# Side-chain requirements of a nanobody against a DUF1289 domain-containing protein

The target was a DUF1289 domain-containing protein from Acetobacteraceae.

Target sequence: MAGMASPCIDICKYDEETGWCLGCGMTRKDKKHWKKEKERRPDIRSALPDRMVALAAAGHRIGKDAKRKKA

Starting nanobody (VHH), numbered sequentially along the chain: QVQLVESGGGLVQPGGSLRLSCAASGFSISTNTMSWVRQAPGEGFEWVSSILTDGRTVDGDSAKGRFTTSRDDAKNTLYLQMSNLQPEDTGVYYCATLEVVRGSLEYDSWGQGTQVTVSS

Here is the predicted structure of the unmutated complex.
Amino acid sequence: MAGMASPCIDICKYDEETGWCLGCGMTRKDKKHWKKEKERRPDIRSALPDRMVALAAAGHRIGKDAKRKKA
Amino acid sequence: QVQLVESGGGLVQPGGSLRLSCAASGFSISTNTMSWVRQAPGEGFEWVSSILTDGRTVDGDSAKGRFTTSRDDAKNTLYLQMSNLQPEDTGVYYCATLEVVRGSLEYDSWGQGTQVTVSS
């Protein structure tokens, strides 16, 4: 079920201004909801790309190197 | 059915300009994070820019100061205005939707690409 796999990679670092996890974009509340309220997963997942891009734009190192594999 | 179709590529001289289009169907570009990505011959994919659902754009190093990403929500079309093109900008340009998969930004849906060639 690759499409329903958790976005989380067990990184416990959050941006203090937004509350978004640097590894996946989820807030602490999102991670709790992901585990306990499966009906929320589509909405949680759909919000993450914006957050991850915004974190990178703010200068944070995020999840994995999604944009380039090599120079 | 989700579909992305890039167009507007071509052959230009160094210093020239092109405007690329990406027509989307089957979903709304205003509710998806959209990206431009390019691939030079024999190389991997390079992220060019993204436009967030709120309309804010984020540019990769290769795009800063030269390329502008925009969208027309009424036409469901994404644009890339390129200026001051150089030979190293040569490649196939794709538009794509983004998804977060296990901490990675990955491209979920892609177009067929449009060729940009910058040569004197």
């Amino acid at each position: 079920m690759a499409g329903m796999a958790s976005p989380c990679i067990d990184i416990c670092k959050y941006d203090e201004e937004t509350g978004w996890c640097l590894g996946c974009g989820m807030t602490r509340k999102d991670k709790k909801h992901w585990k306990k309220e499966k009906e929320r997963r589509p909405d949680i997942r759909s919000a993450l790309p914006d957050r991850m891009v915004a974190l990178a734009a703010a200068g944070h190192r995020i999840g994995k190197d999604a944009k380039r594999k090599k120079a | 059915q989700v579909q992305l179709v890039e167009s507007g590529g071509g052959l230009v001289q160094p210093g020239g300009s092109l405007r690329l289009s990406c027509a989307a169907s089957g979903f709304s570009i205003s509710t998806n994070t959209m990206s431009w990505v390019r691939q030079a011959p024999g190389e991997g994919f390079e992220w060019v820019s993204s436009i967030l659902t709120d309309g804010r754009t984020v540019d990769g190093d290769s795009a800063k100061g030269r390329f502008t990403t925009s969208r027309d929500d009424a036409k469901n079309t994404l644009y890339l205005q390129m200026s001051n093109l150089q030979p190293e900008d040569t490649g196939v340009y794709y538009c794509a939707t983004l998804e977060v998969v296990r901490g990675s930004l990955e491209y979920d849906s892609w177009g067929q690409g449009t060729q940009v060639t910058v040569s004197s």

Every structure and binding outcome described here was computed rather than measured.

## CDR3 and the neighbouring CDR2 surface

The first round introduced G103E into the nanobody's CDR3, and the variant was predicted to bind better. Gly103 had made only a backbone hydrogen bond with target Pro7. Glu103 kept it, added another with Lys64, and lay against Cys8, Ile9, Ile11, Gly23 and Gly63. Its side chain also hydrogen-bonded to the backbone of Ile9, Asp10 and Ile11. Backbone amides in a loop can cradle a carboxylate, which probably outweighed the like charge of Asp10. Elsewhere, binder Glu99 gained a salt bridge with target Arg45, and binder Val100 reached Pro7 and Cys24. This design became the baseline for the next mutation.

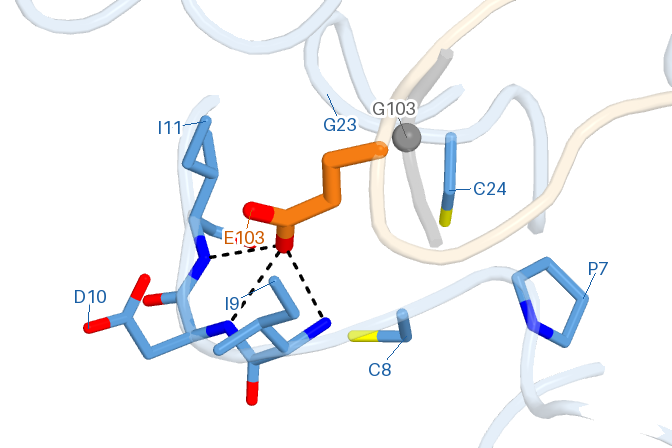
G103E beside the target's Pro7 to Ile11, Gly23 and Cys24, with the old side chain in gray, the new in orange and target residues in blue. Throughout, dashed lines are the polar contacts of just the one model drawn; the text counts only contacts that most of the models share.

S50V, in CDR2, was expected to help and was carried forward. Ser50 had only grazed target Val53, whereas Val50 rested against it. Exchanging a small polar group for a branched hydrocarbon plausibly suited this nonpolar spot on the target's helix.

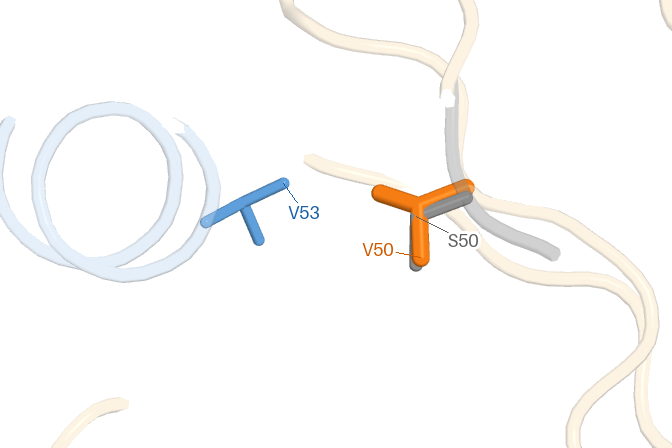
S50V beside target Val53.

With the reversion E103G, the nanobody was predicted to bind worse, so glutamate stayed. Glycine retained only the backbone bond to target Pro7. Binder Val100 lost contact with Pro7, and binder Arg102 lost backbone bonds to Ser6 and Pro7, although Leu105 gained contact with target Val53. Glu103 thus appeared to steady its neighbours as well.

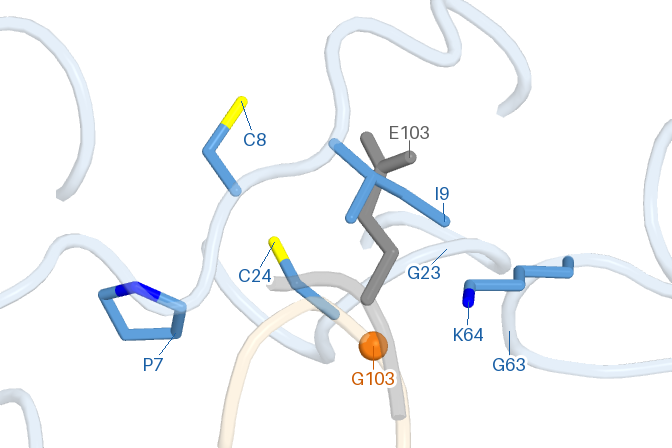
E103G with target Pro7, Cys8, Ile9, Gly23, Cys24, Gly63 and Lys64.

The CDR3 mutation V100N was expected to hurt greatly and was discarded. Val100 had sat among the target's Pro7, Cys24, Leu48, Pro49 and Met52, but the asparagine variant could not be placed reliably on the target. A polar amide would probably be a poor occupant of such a hydrophobic pocket.

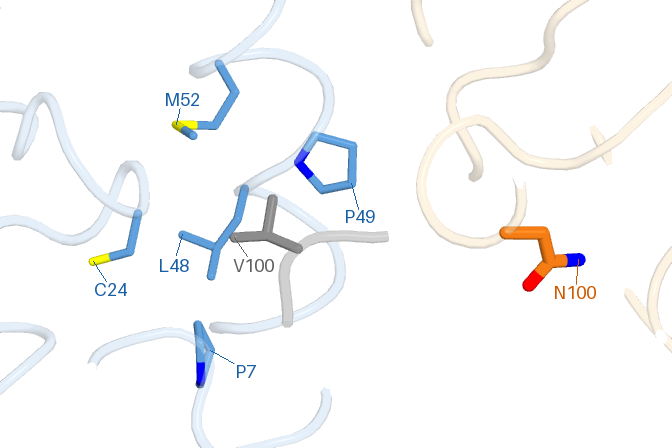
V100N laid onto the earlier design's pose, among target Pro7, Cys24, Leu48, Pro49 and Met52.

## Around the target's Arg45-to-Val53 helical stretch

T53N, in CDR2, gave a design predicted to bind worse, and threonine was retained. Both residues lay against target Asp50 and hydrogen-bonded to it through backbone and side chain, so the contacts did not explain the difference.

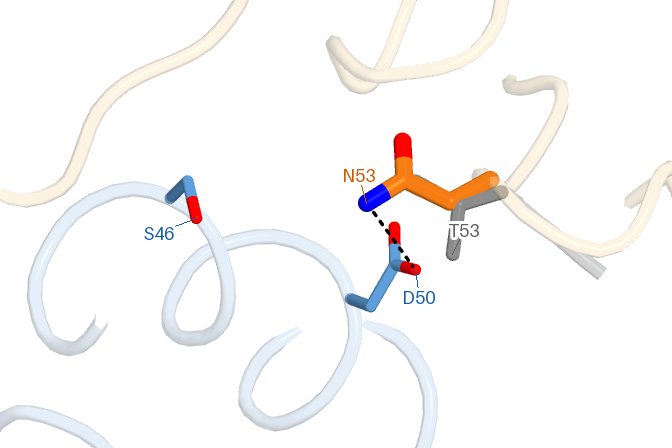
T53N near target Ser46 and Asp50.

The next round tested E99I in CDR3, which was expected to help. Despite its earlier salt bridge, Glu99 only brushed target Arg45 and Pro49 in the baseline model. Ile99 settled against Met4 and Arg45, suggesting that nonpolar contact with these long side chains was worth more than an inconsistent charge pair. Binder Val100 also gained a backbone hydrogen bond to Arg45, and binder Arg102 reached target Ala5. The baseline now carried G103E, S50V and E99I.

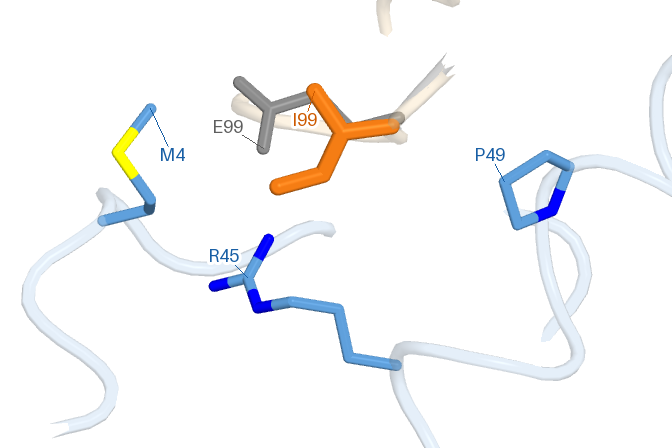
E99I with target Met4, Arg45 and Pro49.

V58I, in CDR2, left predicted binding about the same and was not adopted. Either residue leaned on target Val53, and the extra carbon found no new partner.

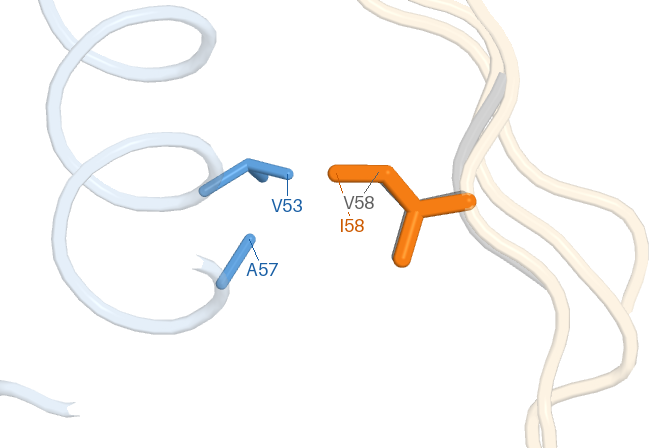
V58I beside target Val53 and Ala57.

In CDR1, T31L was expected to make no real difference, and the baseline stood. Neither threonine nor leucine touched the target consistently, so the added hydrophobic surface apparently went unused.

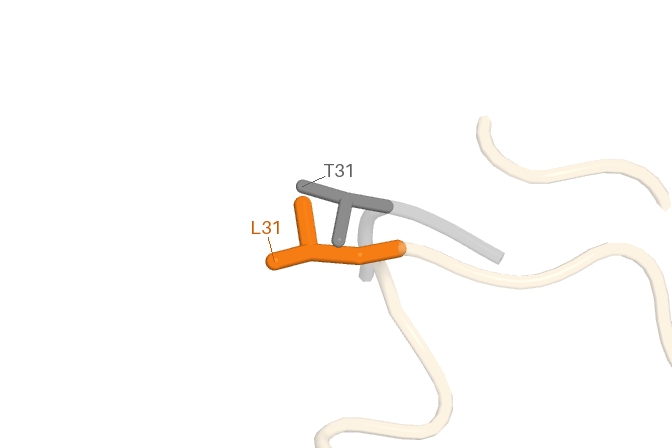
T31L, with no target residue close enough to be drawn.

The L105P variant was predicted to bind far worse and was set aside. Leu105, in CDR3, had covered target Pro49 and Met52, whereas with proline no dependable arrangement of the complex emerged. Proline has less reach than leucine and restricts the backbone, and either property could have contributed.

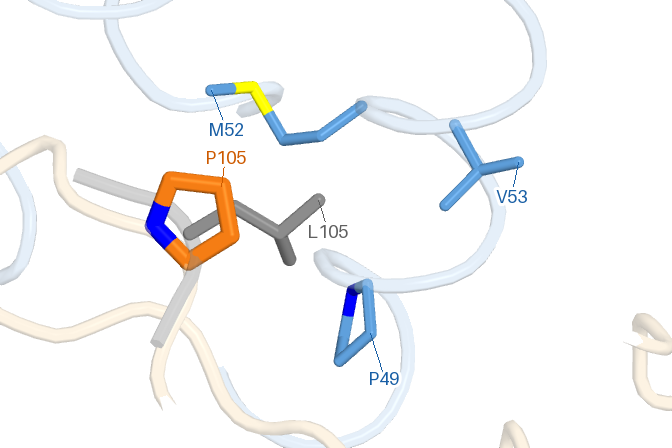
L105P near target Pro49, Met52 and Val53.

T53E was expected to hurt severely, so it was rejected. Glu53 still touched target Asp50 and kept the backbone hydrogen bond, but threonine's side-chain bond was gone. A hydroxyl donor had given way to a negative charge next to another, making repulsion a likely cause.

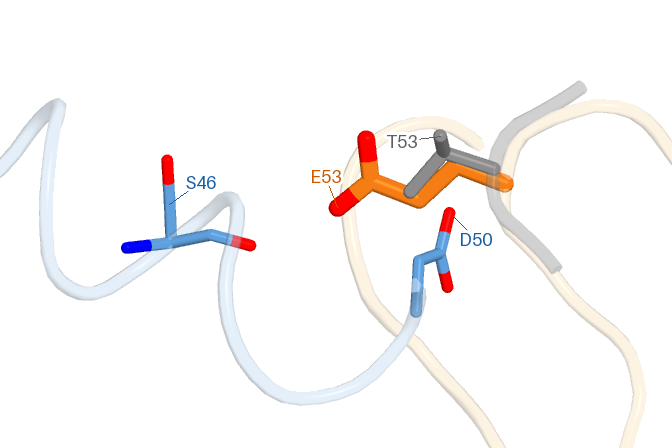
T53E near target Ser46 and Asp50.

For V100G, the prediction was much worse binding, and valine remained. Val100 had filled the pocket formed by target Pro7, Cys24, Leu48, Pro49 and Met52, with its backbone bonded to Arg45. The glycine variant yielded no trustworthy placement. Taken with asparagine, this suggested that the pocket needed a side chain with both bulk and nonpolar character.

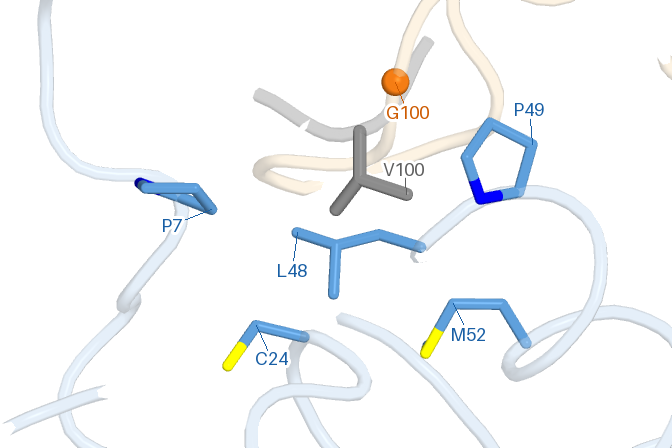
V100G with target Pro7, Cys24, Leu48, Pro49 and Met52.

T53D was predicted to bind far worse and was dropped. Like glutamate, aspartate preserved the backbone bond to target Asp50 while replacing the side-chain bond with a clash of charges. Both acids fared worse than neutral asparagine had, which pointed to charge more than length as their shared liability.

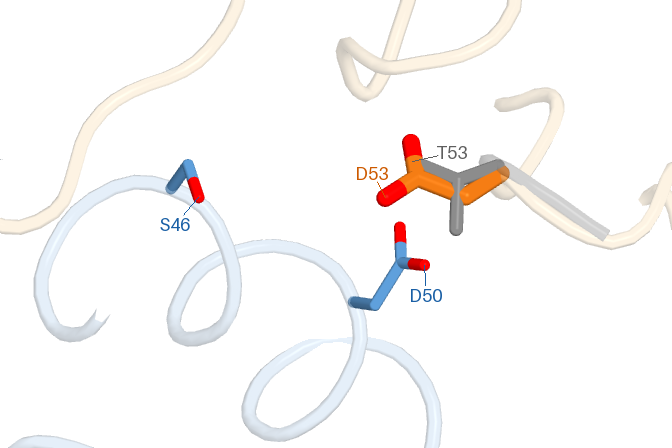
T53D near target Ser46 and Asp50.

## The CDR3 loop and its CDR2 flank

E103G, repeated on the baseline containing Ile99, was expected to hurt greatly, and Glu103 was again kept. Of its contacts, only the backbone bond to target Pro7 survived. Binder Ile99 also lost target Met4 and Arg45, and Val100 lost Cys24, while Leu105 again picked up Val53. The isoleucine's contacts therefore seemed to depend on glutamate anchoring the loop.

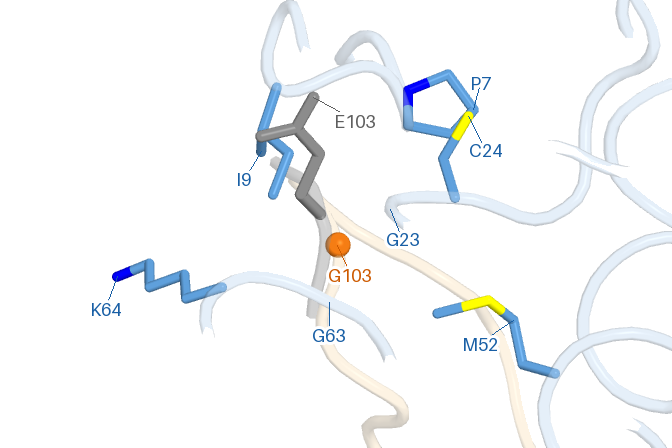
E103G with target Pro7, Ile9, Gly23, Cys24, Met52, Gly63 and Lys64.

With L105T, the design was predicted to bind much worse, leaving the baseline unchanged. Leucine had spanned target Pro49 and Met52, but threonine scarcely reached Met52. The shorter, more polar side chain probably left this hydrophobic patch poorly covered.

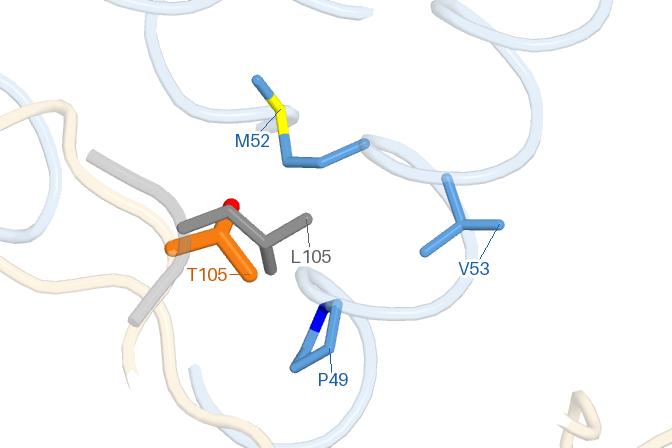
L105T near target Pro49, Met52 and Val53.

The conservative CDR2 mutation L52V was expected to hurt badly and was not retained. Valine touched target Asp50 and Val53 just as leucine had. Its shorter, beta-branched shape may have fitted less closely, but the contacts alone did not account for so large an effect.

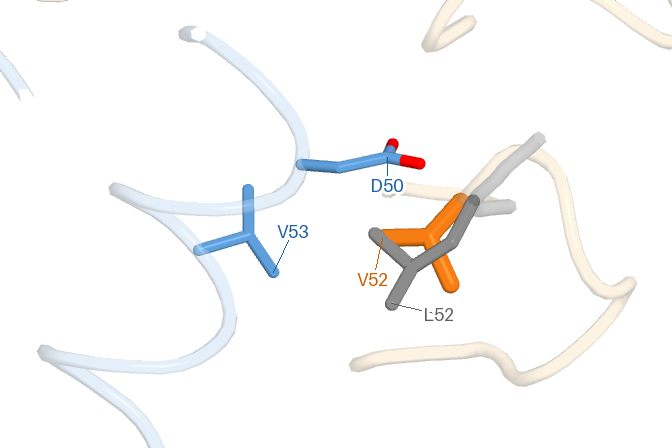
L52V beside target Asp50 and Val53.

L98W, in CDR3, produced a variant predicted to bind far worse, so leucine stayed. Leu98 had been at the margin of target Pro49 and Val53. Trp98 made fuller contact with Pro49, but binder Ile99 lost target Met4. The bulky indole may have displaced the neighbouring part of the loop.

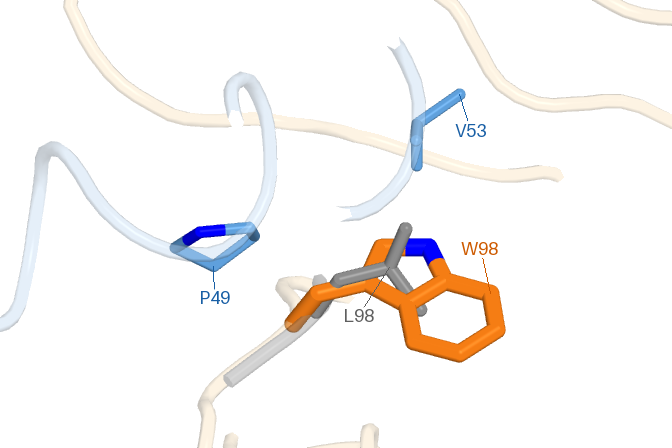
L98W near target Pro49 and Val53.

A large drop in predicted binding followed R102D, which was also discarded. Arg102, in CDR3, had lain along target Ala5 and Ile9 and formed a backbone bond with Ser6. Aspartate kept only that bond, and binder Ile99 again lost target Met4. Because the arginine had formed no salt bridge, the loss of its long side chain was a plausible cause, though length and charge changed together.

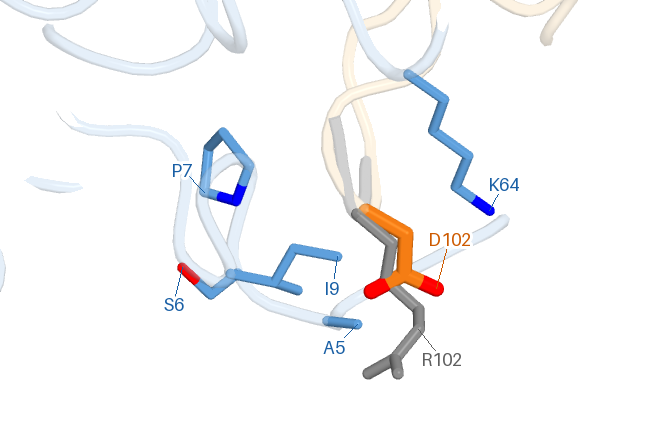
R102D with target Ala5, Ser6, Pro7, Ile9 and Lys64.

L105F was predicted to bind far worse, and the baseline was kept. Phenylalanine retained target Met52 and reached Val53 and Ile62, but gave up Pro49. Three other interactions disappeared: binder Ile99 with target Met4, the Val100 backbone with Arg45, and Arg102 with Ala5. Along with proline and threonine, this suggested that the site depended on leucine's particular size and shape, beyond hydrophobicity alone.

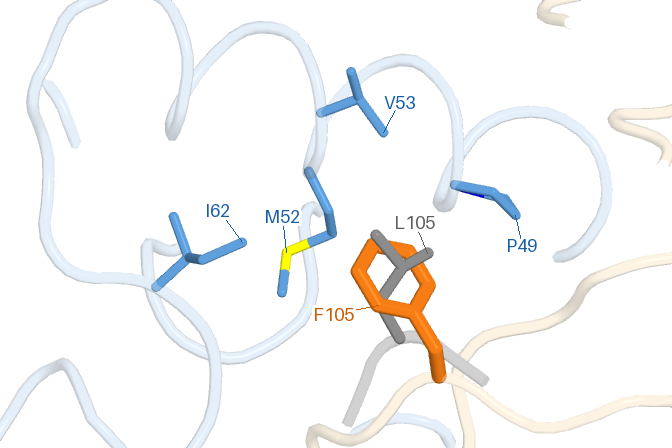
L105F with target Pro49, Met52, Val53 and Ile62.

## The interface as a whole

The best design combined S50V, E99I and G103E. It was predicted to bind far better than the starting nanobody, with moderate confidence in the modelled interface.

Final sequence: QVQLVESGGGLVQPGGSLRLSCAASGFSISTNTMSWVRQAPGEGFEWVSVILTDGRTVDGDSAKGRFTTSRDDAKNTLYLQMSNLQPEDTGVYYCATLIVVRESLEYDSWGQGTQVTVSS

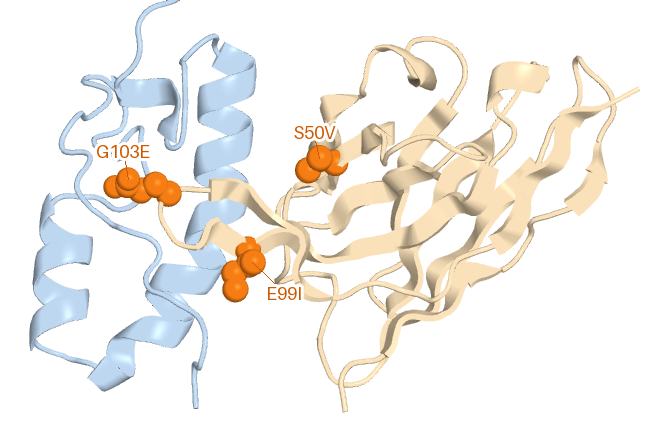
The final complex, with the target in pale blue, the binder in pale orange and side chains that differ from the start as orange spheres.

The predictions favored a CDR3 that bridged the target's N-terminal loop and its helical face. Binder position 103 called for glutamate to engage the backbone of target Ile9 to Ile11. Position 100 needed a compact hydrophobe such as valine for the pocket bounded by Pro7, Cys24, Leu48, Pro49 and Met52, and position 105 needed leucine over Pro49 and Met52. Isoleucine at 99 and arginine at 102 supplied contact with the target's Met4, Arg45, Ala5 and Ile9.

In CDR2, the models favored Val50 and Leu52 against target Val53, and the neutral hydroxyl of Thr53 beside target Asp50, which binder Thr33 also hydrogen-bonded. Larger hydrophobes at binder positions 31 and 58 offered no expected gain. The predictions argued against acids at 53 or 102, asparagine at 53 or 100, glycine at 100 or 103, shortening Leu52, proline or threonine at 105, and aromatic bulk at 98 or 105.